# Shaping a minibinder against a bacterial thioesterase

One serine stands out on this bacterial thioesterase. It sits where a loop becomes a strand, within hydrogen-bonding reach of a histidine and a glutamate on our 94-residue starting binder. Every structure here, and every gain, loss or tie, is a computational estimate rather than a measurement.

Target: MTKPTTLPDIADYPARVTVPLRYNDTDRQGHVNNAVFVTLLETGRVRLLYSGDKGLSPPGTQFVIANLNLDYVAELDWRYPTEVGSGIAKIGTSSIQFSQMIVQEGKVAGRAETVIVLMDDKTRKATPIPDETRALLRQFALPGMVE

Starting binder: SRRERILAQLKQMMERLEAFMEKISGDYEEVLEKARKLYESILYIYNAVENNPELSDEELQELLQQANNMMHDFFEELATEYPDVFAEFFFQRQ

Predicted starting complex, target first:
């Protein structure tokens, strides 16, 4: 019997980015549009995958999103910045499952599970994650990450 | 509540699979059958959650994780075995 895993706190996420919101992200009552959650999550993933001296995508490949499952926990307030935590829950042969969290003013606003696939630019097929890239990905592992 | 949010997340998965199946031409019958079987598996989990109000938060999270794992495996297989379908219908640069 597998014990349930405690949901991660934002501090458990190895990649974190602060993202401000804009008044233009709101509806006329001042509530942040749910579509903004998707953009925030994308920002978190892009900062992990493509930022830094040695980006994680090997030359001639790119990561593409295959699926996103989003938990809308609470509304966002445009007046305060958000923090997006990103980490890796599972590494497959050619794919990565991200787990992400959006926090604002100490409260969880959203969570997401995302499937990202490494694709070869020329063949347009999924390509196995090379050992070097896999080692770099492990540096962003969440507790309990599986391979 | 957490139960209500998990039902909504399972519904998101089913809606994504429905949208996927609506976009695929008849030339991809094997992919359609795989998507339909996955849909039925997610629906089974959805019904298990809906019909069992006594499930603990831990049990609910395990069921959601099972569904997420099945979705992950489907998309990895799709990308590997059906690259033209994957590229045309799911491609977003990340």
């Amino acid at each position: 019997m597998t014990k349930p895993t405690t949901l991660p706190d934002i501090a458990d996420y190895p990649a974190r980015v602060t993202v401000p919101l804009r008044y233009n992200d709101t509806d006329r009552q001042g509530h942040v549009n749910n579509a903004v959650f998707v953009t925030l999550l994308e920002t978190g993933r892009v900062r992990l995958l493509y930022s830094g001296d040695k980006g994680l995508s090997p030359p001639g490949t790119q990561f593409v999103i295959a699926n996103l499952n989003l938990d809308y926990v609470a509304e966002l307030d445009w007046r305060y910045p958000t923090e997006v935590g990103s980490g890796i829950a599972k590494i497959g042969t050619s794919s990565i499952q991200f787990s992400q969290m959006i926090v604002q003013e100490g409260k969880v606003a959203g969570r997401a599970e995302t499937v990202i696939v490494l694709m070869d630019d020329k063949t347009r097929k999924a390509t196995p994650i090379p050992d070097e890239t896999r080692a770099l990905l492990r540096q962003f592992a969440l507790p309990g990450m599986v391979e | 509540s957490r139960r209500e949010r998990i039902l909504a997340q399972l519904k998101q998965m089913m809606e994504r699979l429905e949208a996927f199946m609506e976009k695929i031409s008849g030339d991809y019958e094997e992919v359609l059958e795989k998507a339909r079987k996955l849909y039925e598996s997610i629906l089974y989990i959805y019904n298990a959650v809906e019909n069992n109000p006594e499930l603990s938060d831990e049990e609910l999270q395990e069921l959601l994780q099972q569904a997420n794992n099945m979705m992950h495996d489907f998309f990895e297989e799709l990308a590997t075995e059906y690259p033209d379908v994957f590229a045309e219908f799911f491609f977003q640069r990340q």

That serine is target S95. The binder's helix 3 lies against it, while helix 1 follows the target strand around N69 and helix 4 reaches target V64 and M119. Each variant mutates the best binder so far, the incumbent, and is compared with it.

## 1. What do Q12E and Q65T do?

The pair is predicted to be tolerated, with no gain, so the starting design stays. On helix 1, Q12 hydrogen-bonds to the backbone of target L70, whereas glutamate only grazes it. Position 65, on helix 3, loses a faint contact with target Q97. Neither interaction seems essential.

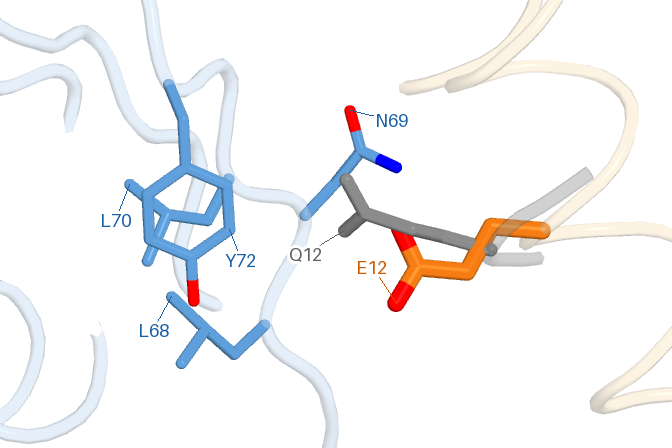
Q12E beside target N69 and L70, with the old side chain in gray, the new one in orange and target residues in blue. Here and below, any dashes link polar atoms that lie close in one sampled model; a bond that most other predictions lack is treated as absent in the text.

## 2. How do Q65R and N68F fare?

This variant scores above the incumbent and replaces it. On helix 3, N68 rests against target E113, and phenylalanine extends that contact to target N69. R65 finds no lasting partner. The ring's broader surface is the likelier explanation, though the mutations are not tested separately.

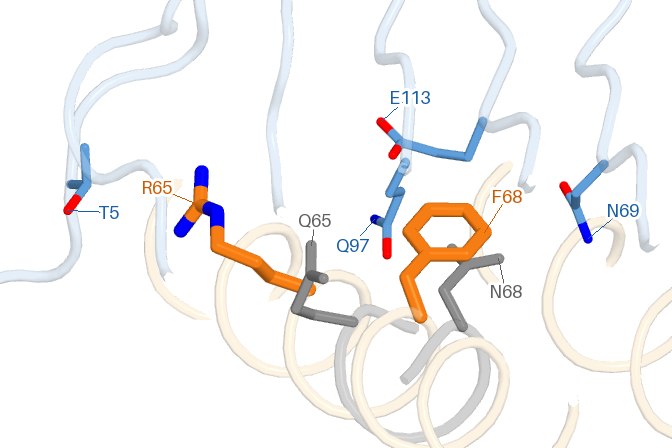
N68F and Q65R with target N69, Q97 and E113.

## 3. What happens with A79K and Q92G?

The result is expected to be a far weaker binder, and it is dropped. No reliable bound arrangement emerges, so we can only reason from the incumbent. There, A79 on helix 3 sits against target V117, a poor place for a long, charged lysine. Q92 makes a backbone hydrogen bond with target I65, and flexible glycine might loosen that end of helix 4.

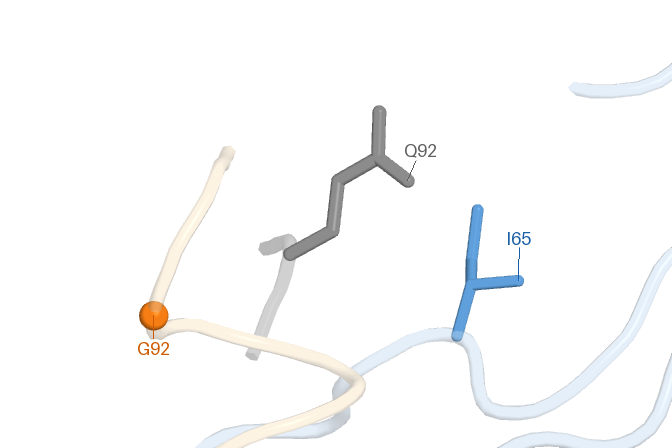
Q92G near target I65, with the variant laid onto the earlier design's pose.

## 4. What about R2M, R16E and R93L?

Together they are predicted to be severely damaging and are discarded. On helix 1, M2 trades a salt bridge with target D71 for packing against target L7. E16 keeps a hydrogen bond to target N67 but, lacking arginine's donors, loses the one to the A66 backbone. On helix 4, L93 still touches target Q62 without hydrogen-bonding to it. The lost polar contacts or the combined shift in charge could be responsible.

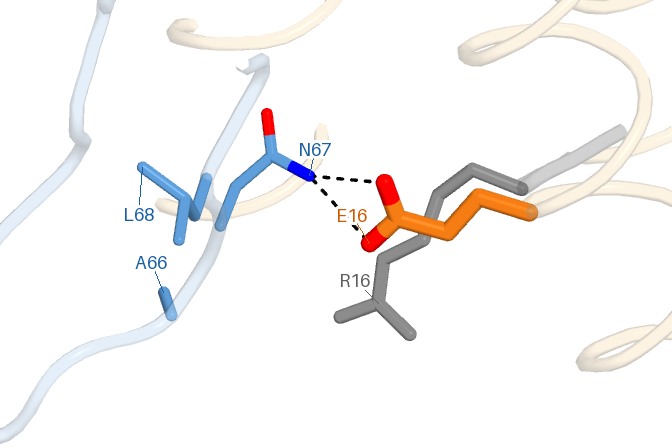
R16E beside target A66, N67 and L68.

## 5. Where do E29P, Q61E and E76D lead?

These mutations are expected to enhance affinity, and all three are carried forward. P29, on helix 2, is away from the interface, like the glutamate before it. On helix 3, Q61 only brushes target L7, but E61 packs against target L7 and P8 and forms a salt bridge with R111.

E76 already hydrogen-bonds to target S95 and the nearby backbone. The shorter D76 adds a bond to the backbone of target T93 and packs against G92. A carboxylate suits a loop offering backbone NH groups, so either acidic substitution could explain the gain.

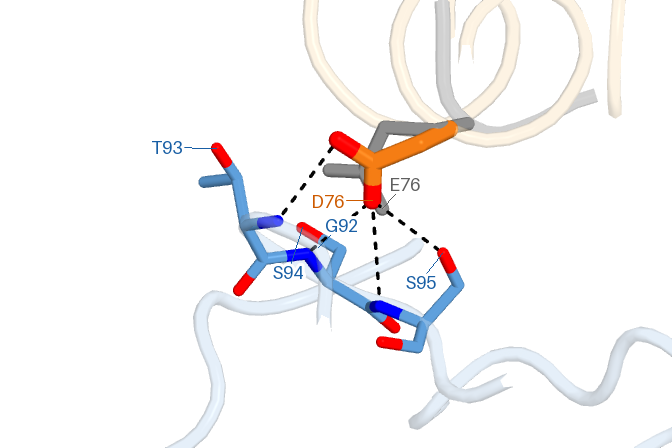
E76D at target G92, T93, S94 and S95.

## 6. What comes of F90I and F91V?

The variant is expected to be a stronger binder and becomes the incumbent. On helix 4, I90 settles against target A66, which F90 only skims. V91 gives up the ring's packing on target M119 and R124, retaining light contact with V64 and M119. Smaller hydrophobic side chains may seat this helix better, though the contacts alone do not establish that.

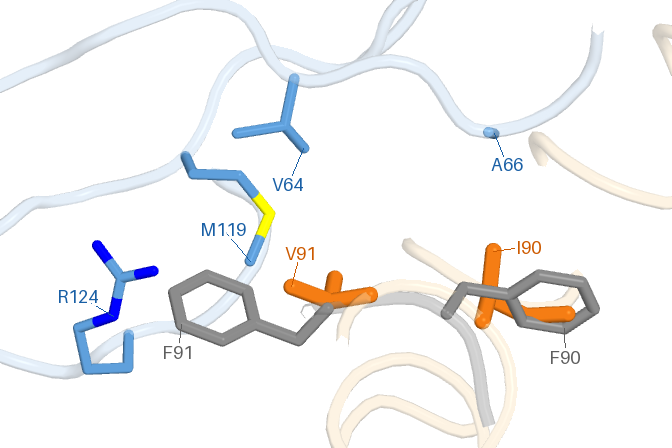
F90I and F91V with target V64, A66, M119 and R124.

## 7. Do A87T and R93N matter?

They score level with the incumbent, which stays. Threonine's hydroxyl turns a glancing helix 4 contact into a hydrogen bond with the backbone of target R124, while position 93 has no steady partner before or after. The new bond may merely replace one to water.

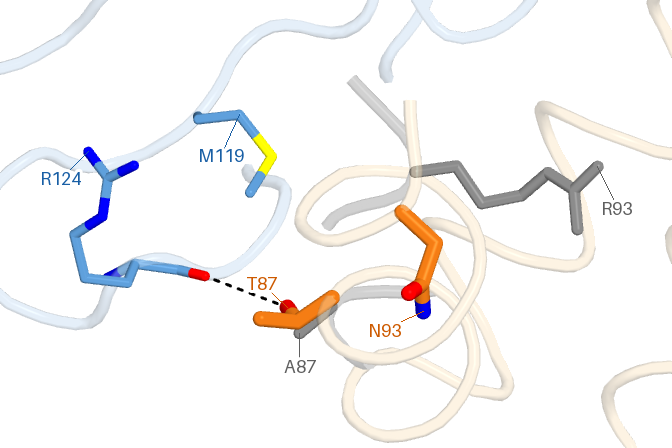
A87T and R93N near target M119 and R124.

## 8. How about F75A and Q94K?

This pair is expected to hurt and is left behind. F75, on helix 3, covers target A66 and N67, whereas alanine hardly reaches the surface. I90 also loses its packing on target A66. At the binder's tail, K94 gives up only a faint contact with target V64, making the missing ring the likelier cause.

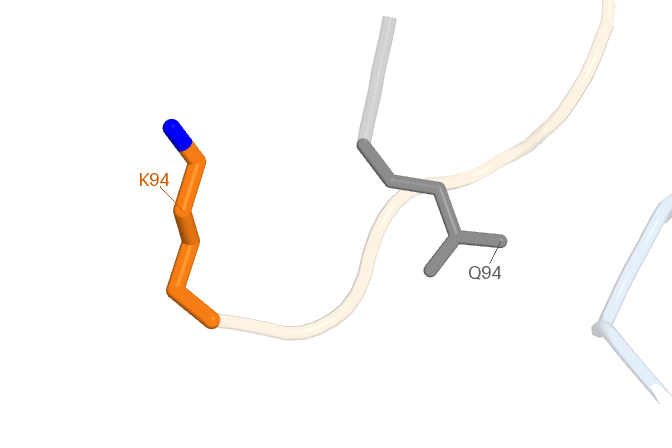
Q94K, with the old binder laid onto the new pose and no target residue close enough to draw.

## 9. What follows from R16S and A87T?

The predicted effect is neutral, and neither is kept. Serine is too short to preserve R16's hydrogen bonds to target A66 and N67, while T87 bonds to the backbone of target R124. Unless these changes cancel, R16 is dispensable, so its lost bond alone probably does not explain variant 4.

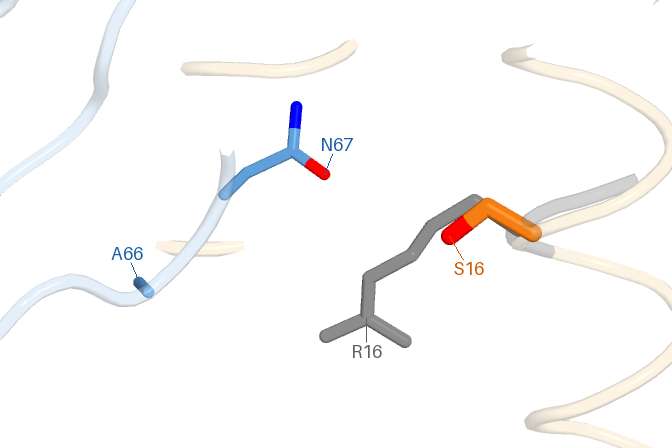
R16S beside target A66 and N67.

## 10. What do N69S and A87T bring?

Expected affinity barely moves, and the incumbent holds. On helix 3, binder N69 packs against target K90, and serine hydrogen-bonds to it instead. Elsewhere, Q9 loses its bond to target N69 and H72 its bond to target Q97, perhaps offsetting the new one. T87 only brushes target R124 here.

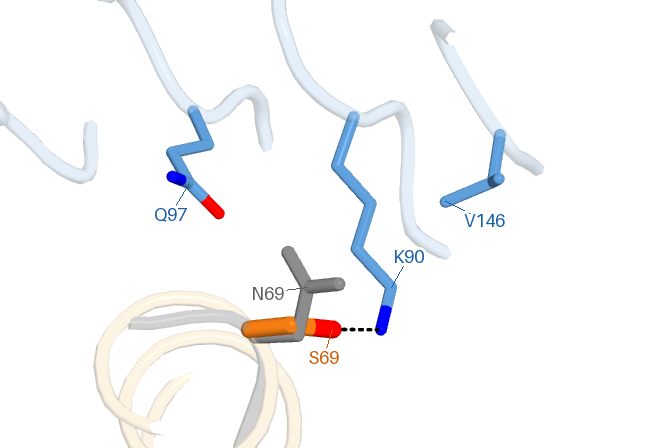
N69S with target K90, Q97 and V146.

## 11. How do E58L, L63Y and N69S combine?

They score about the same as the incumbent and are not adopted. On helix 3, leucine shifts position 58 from target T6 and L7 to T5 and T6, while position 63 stays clear of the target. S69 bonds to target K90, with Q9 and H72 losing the same bonds as before.

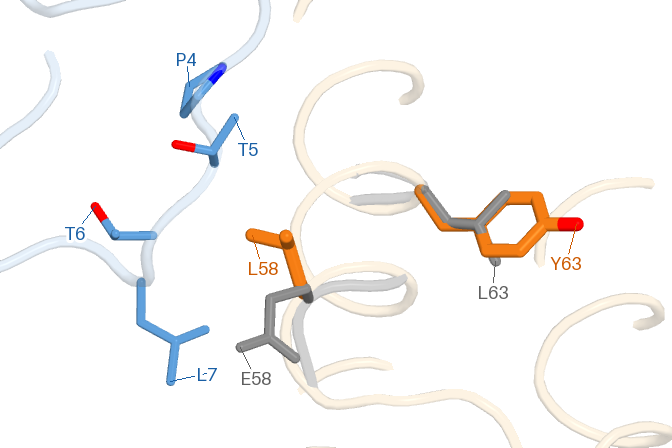
E58L and L63Y with target P4 through L7.

## 12. What is the effect of R2K and A79V?

The variant scores far below the incumbent and is set aside. K2 loses arginine's packing on target L7 while remaining near the like-charged R111. V79 keeps contact with target V117 and adds A126, but E58 and E61 lose packing on the target's N-terminal loop. Branched valine may wedge helix 3 out of position. Both larger residues tried at 79 accompany steep drops, although neither is tested alone.

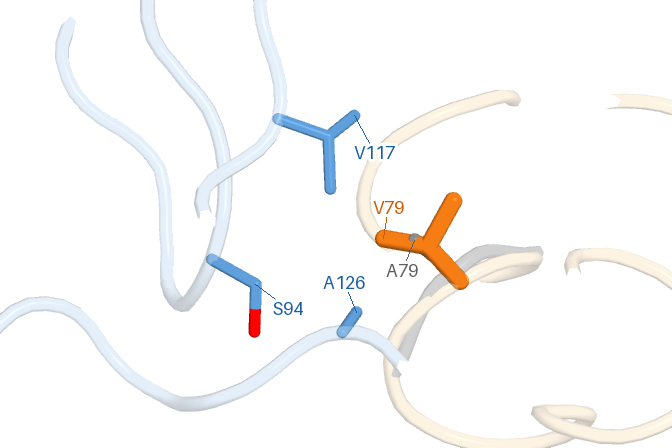
A79V with target S94, V117 and A126.

## 13. What happens with Q12T, D76N and Q94L?

This combination is expected to reduce affinity sharply, so the incumbent remains. T12 loses the bond to target L70, a loss tolerated in variant 1. L94 gains hydrophobic contacts, including target F63 and I65. N76 loses the bonds to the backbone of target T93 and S95, along with packing on G92 and T93. Replacing a charged acceptor with an amide plausibly weakens the hold on this loop, whatever the tail contributes.

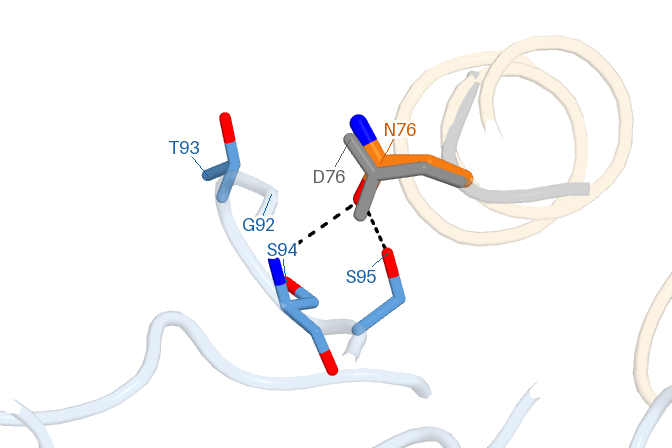
D76N at target G92, T93, S94 and S95.

## 14. What do E58L and N69S do as a pair?

They are predicted to make little difference and are not retained. L58 keeps glutamate's contacts with target T6 and L7 and adds T5. S69 bonds to target K90 as H72 loses its bond to Q97. The match with variant 11 suggests that L63Y has little effect.

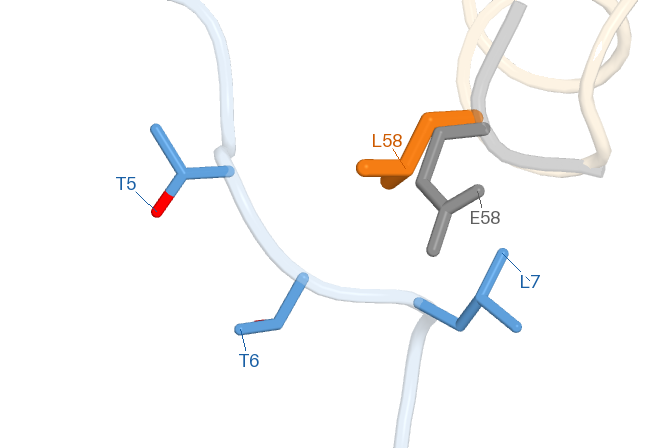
E58L beside target T5, T6 and L7.

## 15. Where do R2Y, E58L and N69S land?

The variant ties with the incumbent in the predictions and does not replace it. Y2 swaps packing on target L7 for a hydrogen bond to R111, removing a like-charge pairing. L58 lies along target P4 to T6, and S69 bonds to target K90. Since variant 14 also ties, position 2 apparently need not be arginine.

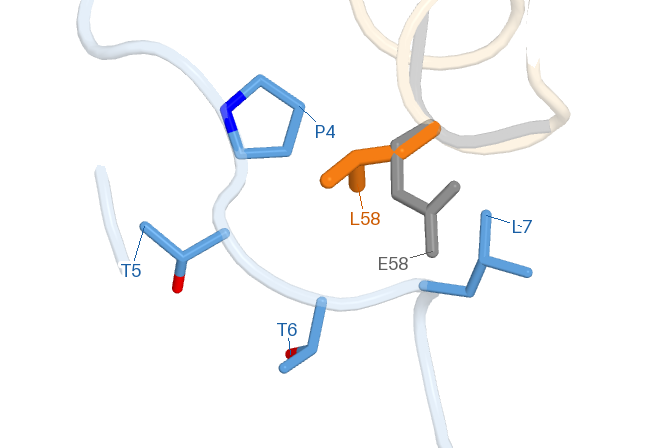
E58L with target P4 through L7.

## What does this target want?

The best design is variant 6, carrying E29P, Q61E, Q65R, N68F, E76D, F90I and F91V. It scores far above the start, with a confidently predicted interface.

Final binder: SRRERILAQLKQMMERLEAFMEKISGDYPEVLEKARKLYESILYIYNAVENNPELSDEELEELLRQAFNMMHDFFDELATEYPDVFAEFIVQRQ

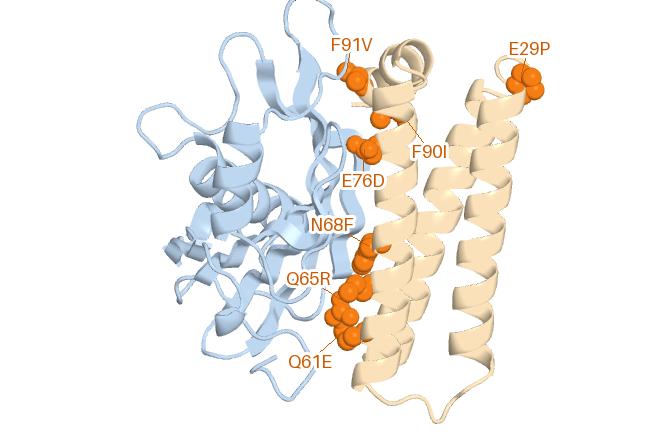
The final complex, with the target in pale blue, the binder in pale orange and side chains that differ from the start as orange spheres.

Because mutations arrive in groups, individual preferences are inferences. The predictions favor an interface centered on helix 3: aspartate at 76 for the target's T93–S95 loop, glutamate at 61 for target R111, aromatic rings at 68 and 75, and a small alanine at 79 against target V117. On helix 4, they favor compact hydrophobic residues at 90 and 91.

Several prominent contacts are never mutated: R5 with target D71, H72 with target S95 and Q97, D73 with target K90, and F86 with target A66, V117 and M119. Binder positions 16, 58, 69 and 87 accept substitutions without a predicted gain.

The predictions argue against enlarging 79, shrinking 75, neutralizing 76 or replacing several of the binder's arginines at once.